Side-chain replacements in a nanobody designed against a cupin domain protein

The starting design was a 112-residue nanobody (VHH) that sat with framework and CDR residues together against its target, a cupin domain-containing protein from Hyphomicrobiales. All structures and binding outcomes described here were computed, and none was measured. Residues are numbered sequentially along each chain, not by an antibody scheme.

Target sequence: MQVPPSPGTPGLEAFSQSAQERSWEPLFPDFGDSSPLLSILRVDAQTGGAVIVLKFPADFHFPKHTHLKSETTFLLAGTHYFEDCDAGKIFRIEEQGYFFLPPHHVHQAWVKAGSLLVAVLEGGAQIDWVEPPPVPGTPVVFPE

Starting nanobody: EVQLVESGGGLVQAGGSLRLSCVASGITSIITFVAWYRQPPGNERDWVATIGGSRKYYADSVKGRFTVSRDNAKNTLYLQMNSLEPEDTATYYCWDFRYSIWGQGTLVTVSS

Here is the predicted structure of the unmutated complex.
Amino acid sequence: MQVPPSPGTPGLEAFSQSAQERSWEPLFPDFGDSSPLLSILRVDAQTGGAVIVLKFPADFHFPKHTHLKSETTFLLAGTHYFEDCDAGKIFRIEEQGYFFLPPHHVHQAWVKAGSLLVAVLEGGAQIDWVEPPPVPGTPVVFPE
Amino acid sequence: EVQLVESGGGLVQAGGSLRLSCVASGITSIITFVAWYRQPPGNERDWVATIGGSRKYYADSVKGRFTVSRDNAKNTLYLQMNSLEPEDTATYYCWDFRYSIWGQGTLVTVSS
Repeated sequence: MQVPPSPGTPGLEAFSQSAQERSWEPLFPDFGDSSPLLSILRVDAQTGGAVIVLKFPADFHFPKHTHLKSETTFLLAGTHYFEDCDAGKIFRIEEQGYFFLPPHHVHQAWVKAGSLLVAVLEGGAQIDWVEPPPVPGTPVVFPE
Repeated sequence: EVQLVESGGGLVQAGGSLRLSCVASGITSIITFVAWYRQPPGNERDWVATIGGSRKYYADSVKGRFTVSRDNAKNTLYLQMNSLEPEDTATYYCWDFRYSIWGQGTLVTVSS
């Protein structure tokens, strides 16, 4: 005797998407070809929380900023540095590593060209700048 | 310099409608990745809706009542708000993913 399947969550369905199906947009258009590229994989309909992919054709520096909610980021390729600005500590994240930042945490980041990361931003793919946003033409100086 | 200016807020009775606009200035490209957030009195900003590429996303609390759209010729993002409820009272902000900037906000007050 077969048990009937339970109903799924209304309005939420399982899906998949290959890497070839991703669409990419520049995160900072003024940077031209050196801009990080953003792909939004999923948005939570209750919270706006987003799963995003970023890829980095060039070295990039994110000045000090916060997010409304937490960030969890997995590094799929390359090298990522971030500074915990509350503690004054710099972390180096290599391929297969991850990091977590709590809501409203002030941090900055430096990312090597060729890096690929997946981030879960629970408040959506947004940034609150504490320092001026990045401008093109400034060389990226890594903390090491 | 790129700026986002929201407008169209105001006082409205429950069940009413408002259309918010977010006009981008100082840019030479089409608005393609933008979101609406709202900040209810005494609370943090909450996500409302996103338009990114060809896709539109809505918070469950507004789905079916709110519609995002854009007019590329005017560099303008719209939020059509129908069947407004007192819980929709907030300052509404637009946010542009590409330039990572916020607008200054427009206040919507929904009276019961």

In the framework, W47 lay against target V43, A45, T47 and G48, and D60 made a backbone hydrogen bond with target A45. F33 in CDR1 and Y57 in CDR2 covered target E25, L38, I40 and V43 between them, while CDR3 met target P29 and the stretch from A125 to W129. Each design was made from the best one so far, called the parent, and all replacements were in the nanobody.

The first design carried R98I+Y99F in CDR3, where R98 had rested on target P29 and Y99 had grazed D30. It was predicted to lower affinity. No reliable pose emerged, so contacts could not explain the result.

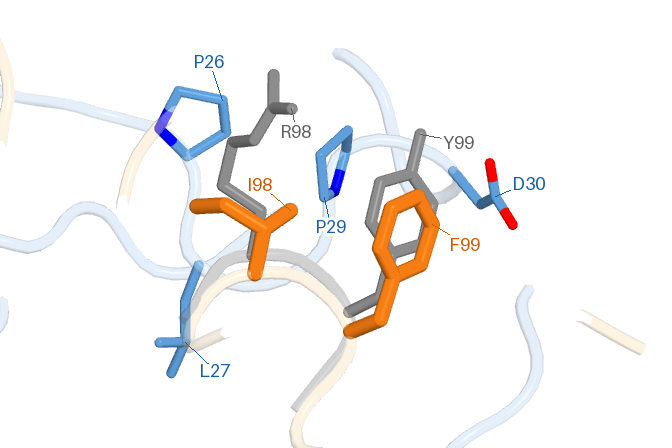
R98I+Y99F near target P26, L27, P29 and D30, with old side chains gray, new ones orange and target residues blue. Each close-up shows one of several predicted models, with close polar atoms joined by dashes; only those that persist from model to model count as bonds in the text.

In F33Y+R55T+A59V+Y99D, F33 had covered target E25, L38 and I40, R55 had no steady partner, and A59 and Y99 had brushed A45 and D30, respectively. Relative to the parent, the modelled interaction was neither stronger nor weaker. Y33 lost E25, V59 reached Q46, and nanobody R98 traded P29 for a salt bridge with D30. Gains and losses may have cancelled, and the parent was retained.

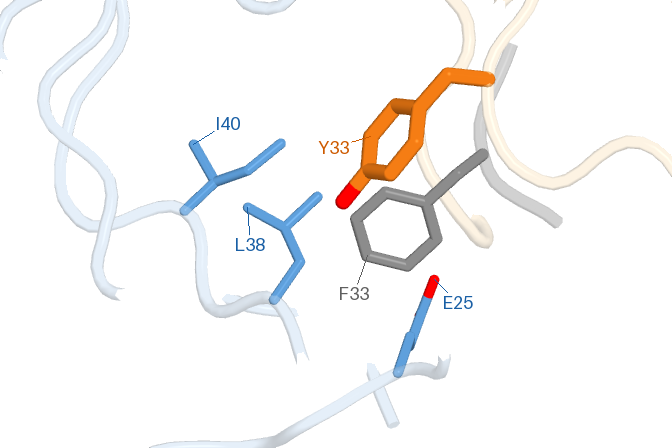
F33Y beside target E25, L38 and I40.

W95Y+F97W altered CDR3, where W95 had lain along target A125, Q126 and I127, and F97 against A125. With these applied, predicted binding stayed flat. Y95 hydrogen-bonded to the target backbone and the larger W97 reached I40 and V43, but nanobody F33 lost L38, perhaps offsetting the gain. Neither replacement was kept.

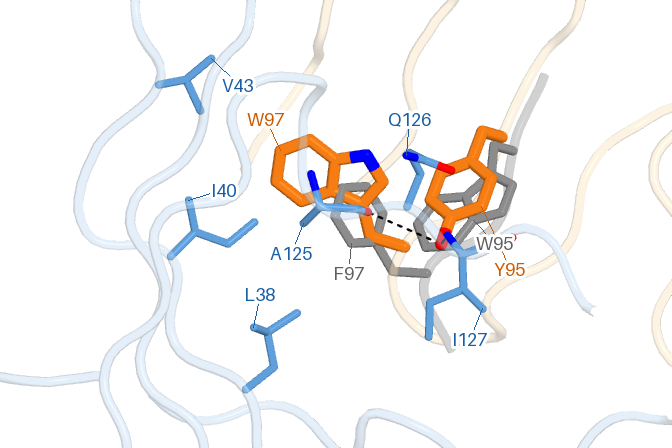
W95Y+F97W among target L38, I40, V43, A125, Q126 and I127.

G52F+Y57F changed CDR2, where G52 had made no lasting contact and Y57 had touched target V43. Introducing the pair gave a large improvement in predicted binding. F52 spread over target E25, L38 and I40, F57 covered I40 and V43, and nanobody F33 shifted toward L27. A ring in place of glycine probably buried more of this hydrophobic strand surface, although the two replacements were not separated. This design became the parent.

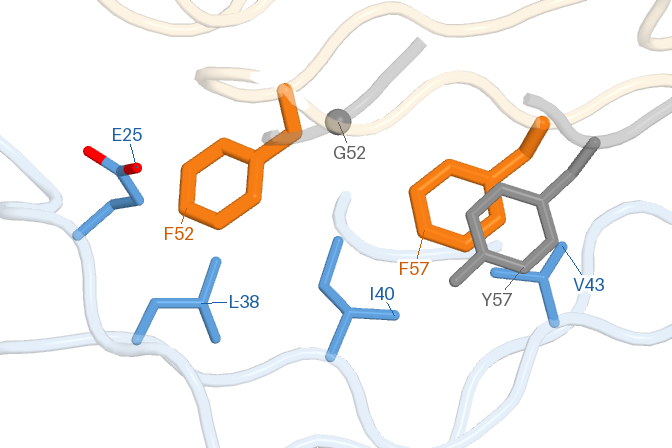
G52F+Y57F against target E25, L38, I40 and V43.

S29D+T32Y lay in CDR1, where S29 had no steady partner and T32 only skimmed target P29. Next to the parent, this variant was predicted to bind better. Y32 packed against target P26 and P29 and hydrogen-bonded to the P26 backbone, while nanobody S54 gained hydrogen bonds to E25. Aromatic rings pack well against proline, and D29 found no partner, making the tyrosine the likelier contributor. Both replacements were carried forward.

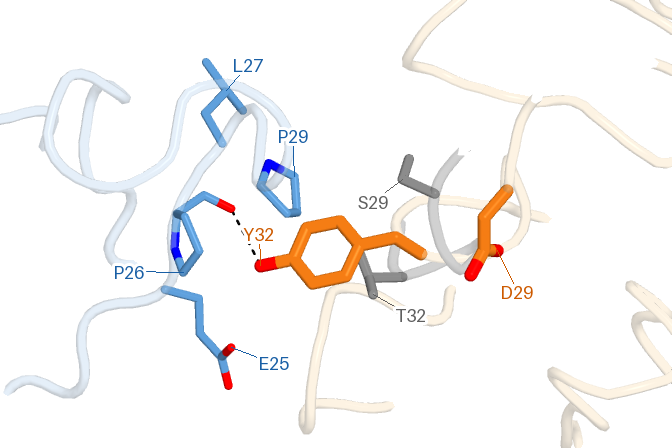
S29D+T32Y near target E25, P26, L27 and P29.

F33Y+Y99T replaced rings that had touched target L27 and A125 (F33) and P133 (Y99). The pair weakened computed binding and was dropped. Y33 held L27 but lost A125, and the smaller T99 barely reached W129 and P133, so reduced packing may have been the cost.

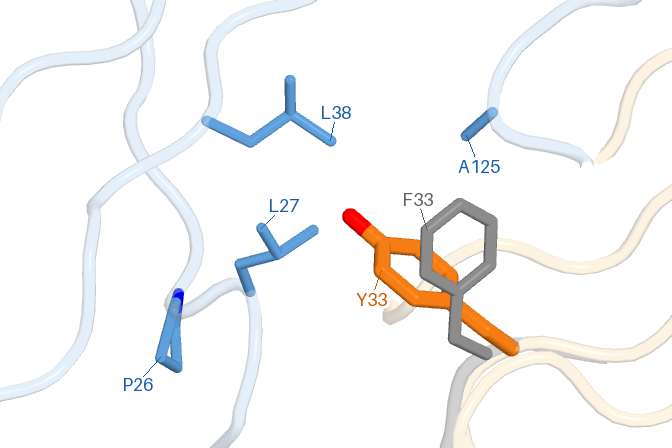
F33Y with target P26, L27, L38 and A125.

In D29S+I31L+Y32T+R55T, D29 and I31 had lacked steady contacts, Y32 had engaged target P26 and P29, and R55 had hydrogen-bonded to S23. The variant was classed as lowering predicted affinity and was not kept. T32 only skimmed P29, T55 had no partner, and nanobody S54 released E25. This largely undid the earlier CDR1 gains, consistent with a useful role for the tyrosine.

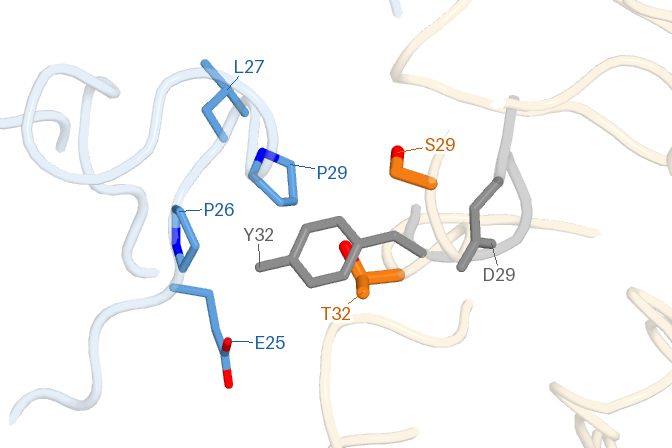
Y32T and D29S near target E25, P26, L27 and P29.

The next design was G53N+F97L+R98F+S100G. G53 had grazed target E25, F97 had packed against L27, F28 and I127, and S100 had lined I127 to W129. R98 had touched F28, formed a salt bridge with D30 and hydrogen-bonded to W129 and P134. Relative to the parent, the modelled interaction was weaker. L97 preserved its contacts and N53 bonded to E25, but F98 kept only F28, G100 scarcely touched the target and nanobody S54 lost E25. The missing polar contacts probably outweighed the gains, and the design was set aside.

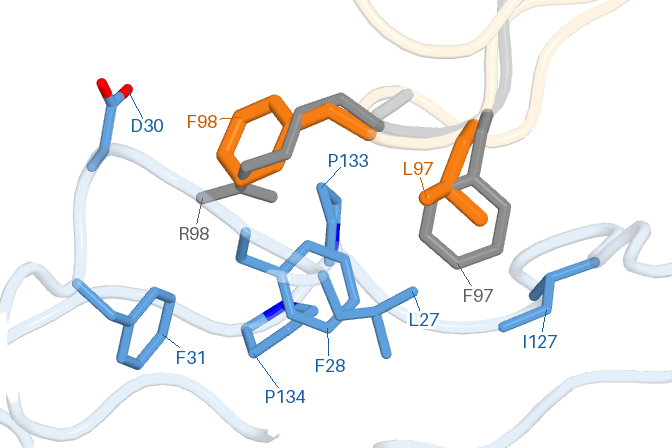
F97L and R98F among target L27, F28, D30, F31, I127, P133 and P134.

G53Q+Y99F replaced the glycine beside target E25 and the tyrosine resting on P133. With these applied, predicted binding went down. Q53 packed against E25, F99 loosened from P133, and nanobody Y32 moved from P26 to L27. The added bulk at position 53 may have disturbed CDR1, and the parent stood.

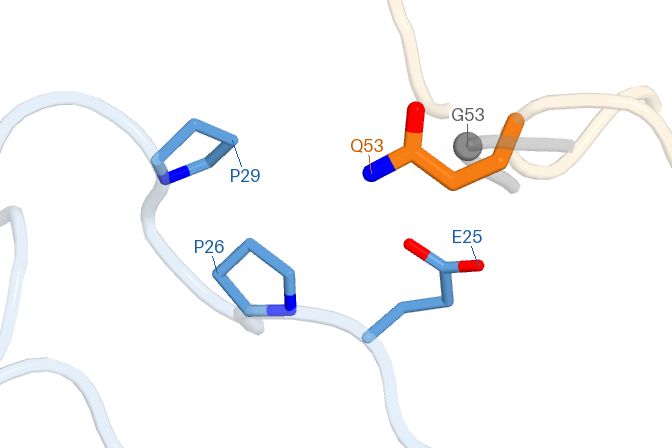
G53Q near target E25, P26 and P29.

T28E+Y99T involved a CDR1 threonine with no steady partner and, again, the tyrosine on target P133. Introducing them produced no shift in predicted binding, and neither was kept. E28 made no stable contact and T99 only brushed W129 and P133. The ring at 99 thus seemed dispensable, pointing to F33Y as the likelier cost in the earlier F33Y+Y99T pair.

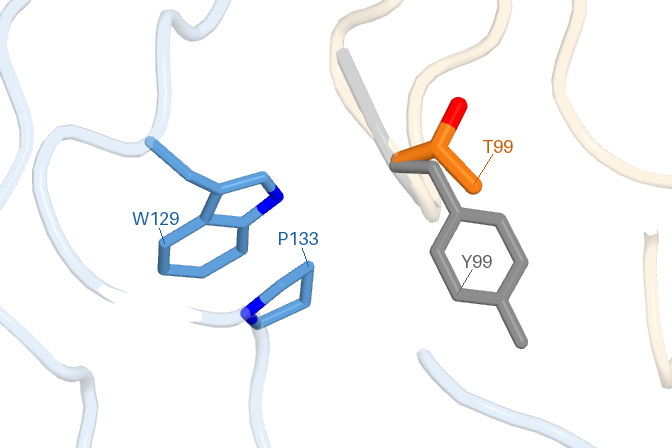
Y99T beside target W129 and P133.

In F33W+F52Y+F57L+R98K, the three phenylalanines had together covered target E25, L27, L38, I40, V43 and A125, and R98 had paired with D30. Next to the parent, this variant was predicted to bind far worse, and it was discarded. Y52 kept its contacts, but W33 exchanged L27 for L38 and I40, L57 lost I40, and K98 barely reached D30. Lysine lacks the flat, multiply bonding guanidinium of arginine, which may explain part of the decline.

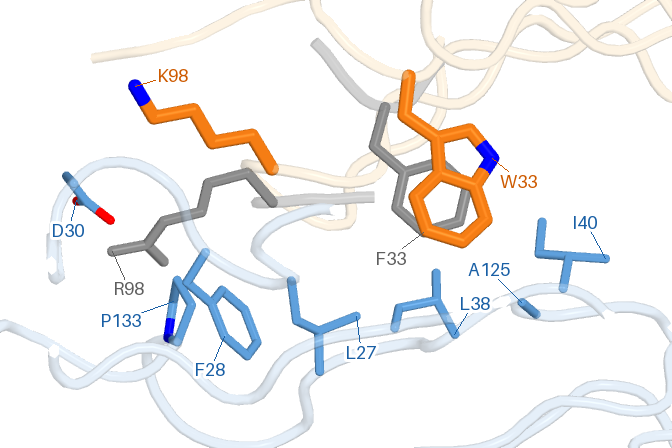
R98K and F33W among target L27, F28, D30, L38, I40, A125 and P133.

F33Y+V34S+R55L+Y99T combined the earlier pair, whose old rings had touched target L27, A125 and P133, with replacements of V34, which had no steady contact, and R55, which bonded to S23. The set improved computed binding and became the parent. Y33 now spanned L27, L38 and A125, nanobody W95 gained A125, and D60 bonded to Q46. Neither S34 nor L55 held the target, so they may have acted indirectly, letting the tyrosine seat differently.

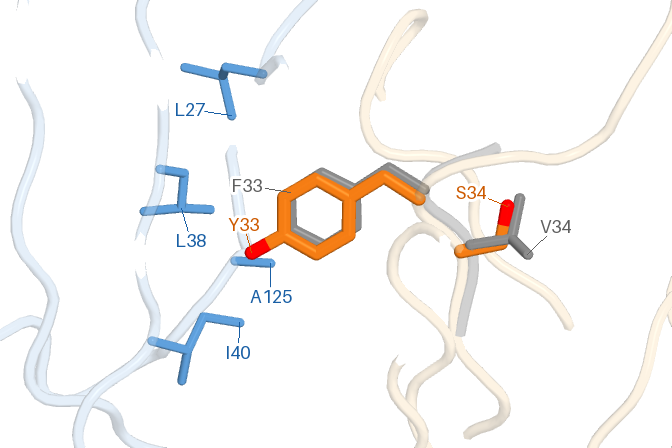
F33Y and V34S near target L27, L38, I40 and A125.

Y32R+Y33F replaced both CDR1 tyrosines. Y32 had hydrogen-bonded to target E25 and P26 and packed against P26 and P29, while Y33 had spanned L27, L38 and A125. The variant was classed as sharply lowering predicted affinity and was dropped. R32 kept the proline contacts and formed a salt bridge with E25, but F33 lost L38, nanobody S54 lost E25, and W95 and F97 lost A125. The new charge pair apparently could not compensate for the looser fit.

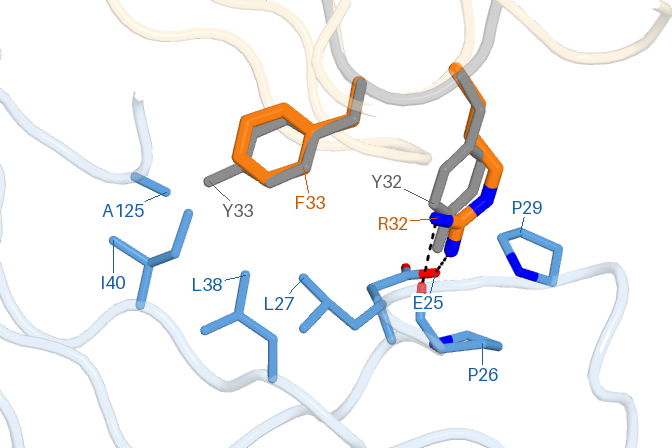
Y32R+Y33F among target E25, P26, L27, P29, L38, I40 and A125.

F52I+F97M removed rings that had covered target E25, L38 and I40 (F52) and L27, F28, A125 and I127 (F97). Relative to the parent, the modelled interaction was weaker, so both rings stayed. I52 kept the same partners, whereas M97 lost A125 and I127, suggesting that the flexible chain filled this hydrophobic site less well.

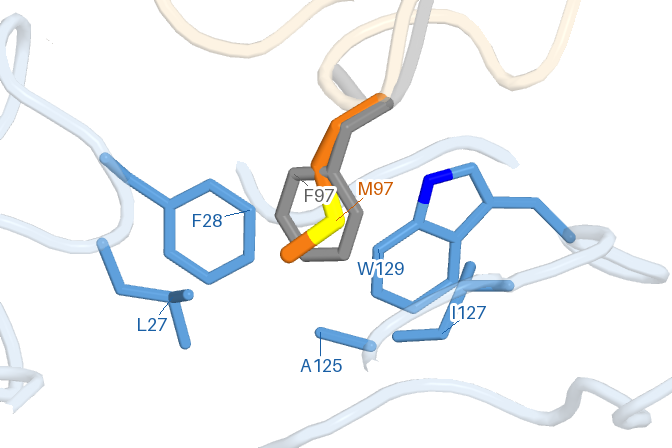
F97M with target L27, F28, A125, I127 and W129.

Y32N+F57Y changed the tyrosine on target E25, P26 and P29 and the phenylalanine on I40 and V43. With these applied, predicted binding fell, and the parent was retained. Y57 kept both contacts, but N32 touched only P29 and nanobody S54 lost E25. Asparagine was probably too short to stand in for the tyrosine.

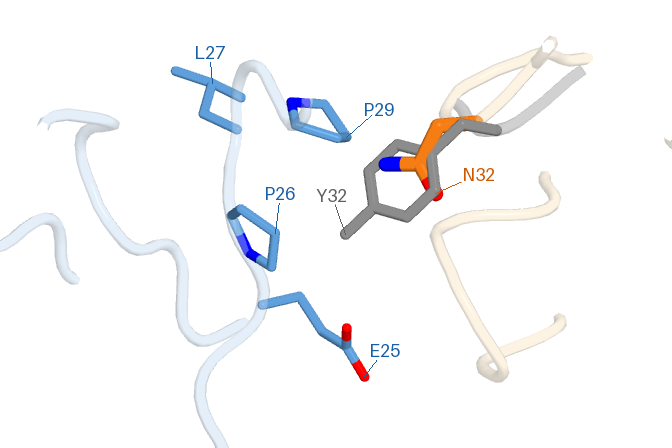
Y32N near target E25, P26, L27 and P29.

In Y32L+G53K+Y58I+R98E, Y32 had engaged the same target loop, G53 and Y58 had grazed E25 and A45, respectively, and R98 had paired with D30. Introducing the set gave a large decline in predicted binding, and it was not kept. K53 formed a salt bridge with E25, but L32 left both prolines and E98 made no steady contact. Repulsion between E98 and target D30 plausibly added to the lost packing.

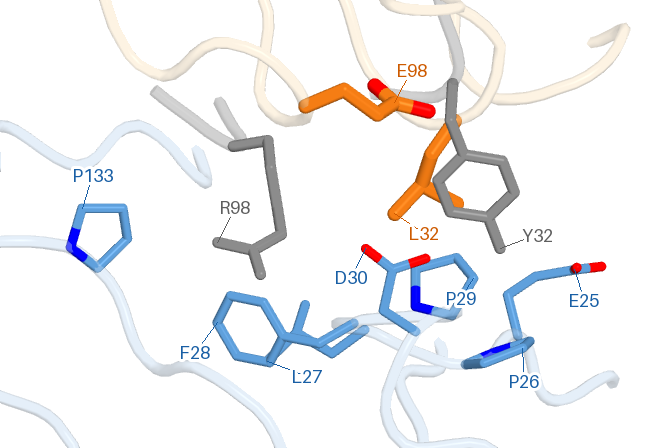
R98E and Y32L near target E25, P26, L27, F28, P29, D30 and P133.

The best design overall therefore carried S29D+T32Y+F33Y+V34S+G52F+R55L+Y57F+Y99T. It had a confidently modelled interface and was predicted to bind far better than the starting nanobody.

Final nanobody: EVQLVESGGGLVQAGGSLRLSCVASGITDIIYYSAWYRQPPGNERDWVATIFGSLKFYADSVKGRFTVSRDNAKNTLYLQMNSLEPEDTATYYCWDFRTSIWGQGTLVTVSS

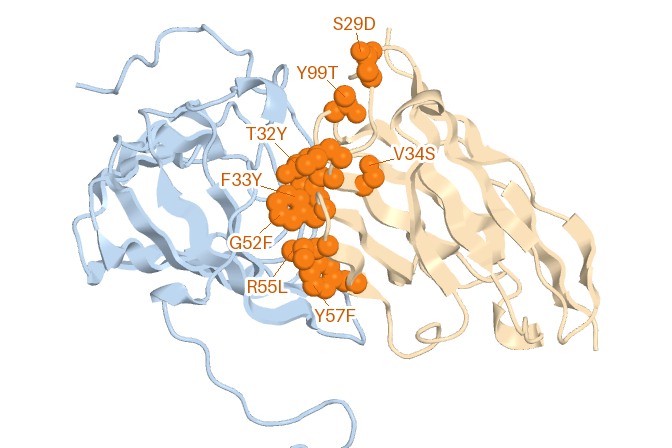
The final complex, with the target pale blue, the nanobody pale orange and side chains that differ from the start as orange spheres.

The predictions favored aromatic coverage of this target's hydrophobic surface: F52 and F57 over target L38, I40 and V43, and F97 against L27, F28, A125 and I127. Tyrosine suited position 32, offering a ring for target P26 and P29 and hydrogen bonds to E25 and the P26 backbone. At position 33, tyrosine was favored only alongside V34S and R55L. Polar contacts came from R98 with target D30, S54 with E25 and S100 with W129, while W47 and D60 held the region around A45 and W95 lay along A125 to I127.

The predictions disfavored designs that replaced Y32 or R98, enlarged G53, or exchanged the rings at 52, 57 or 97 for aliphatic side chains, and new salt bridges to target E25 did not rescue them. Because replacements always came in groups, these preferences remain inferences about the individual positions.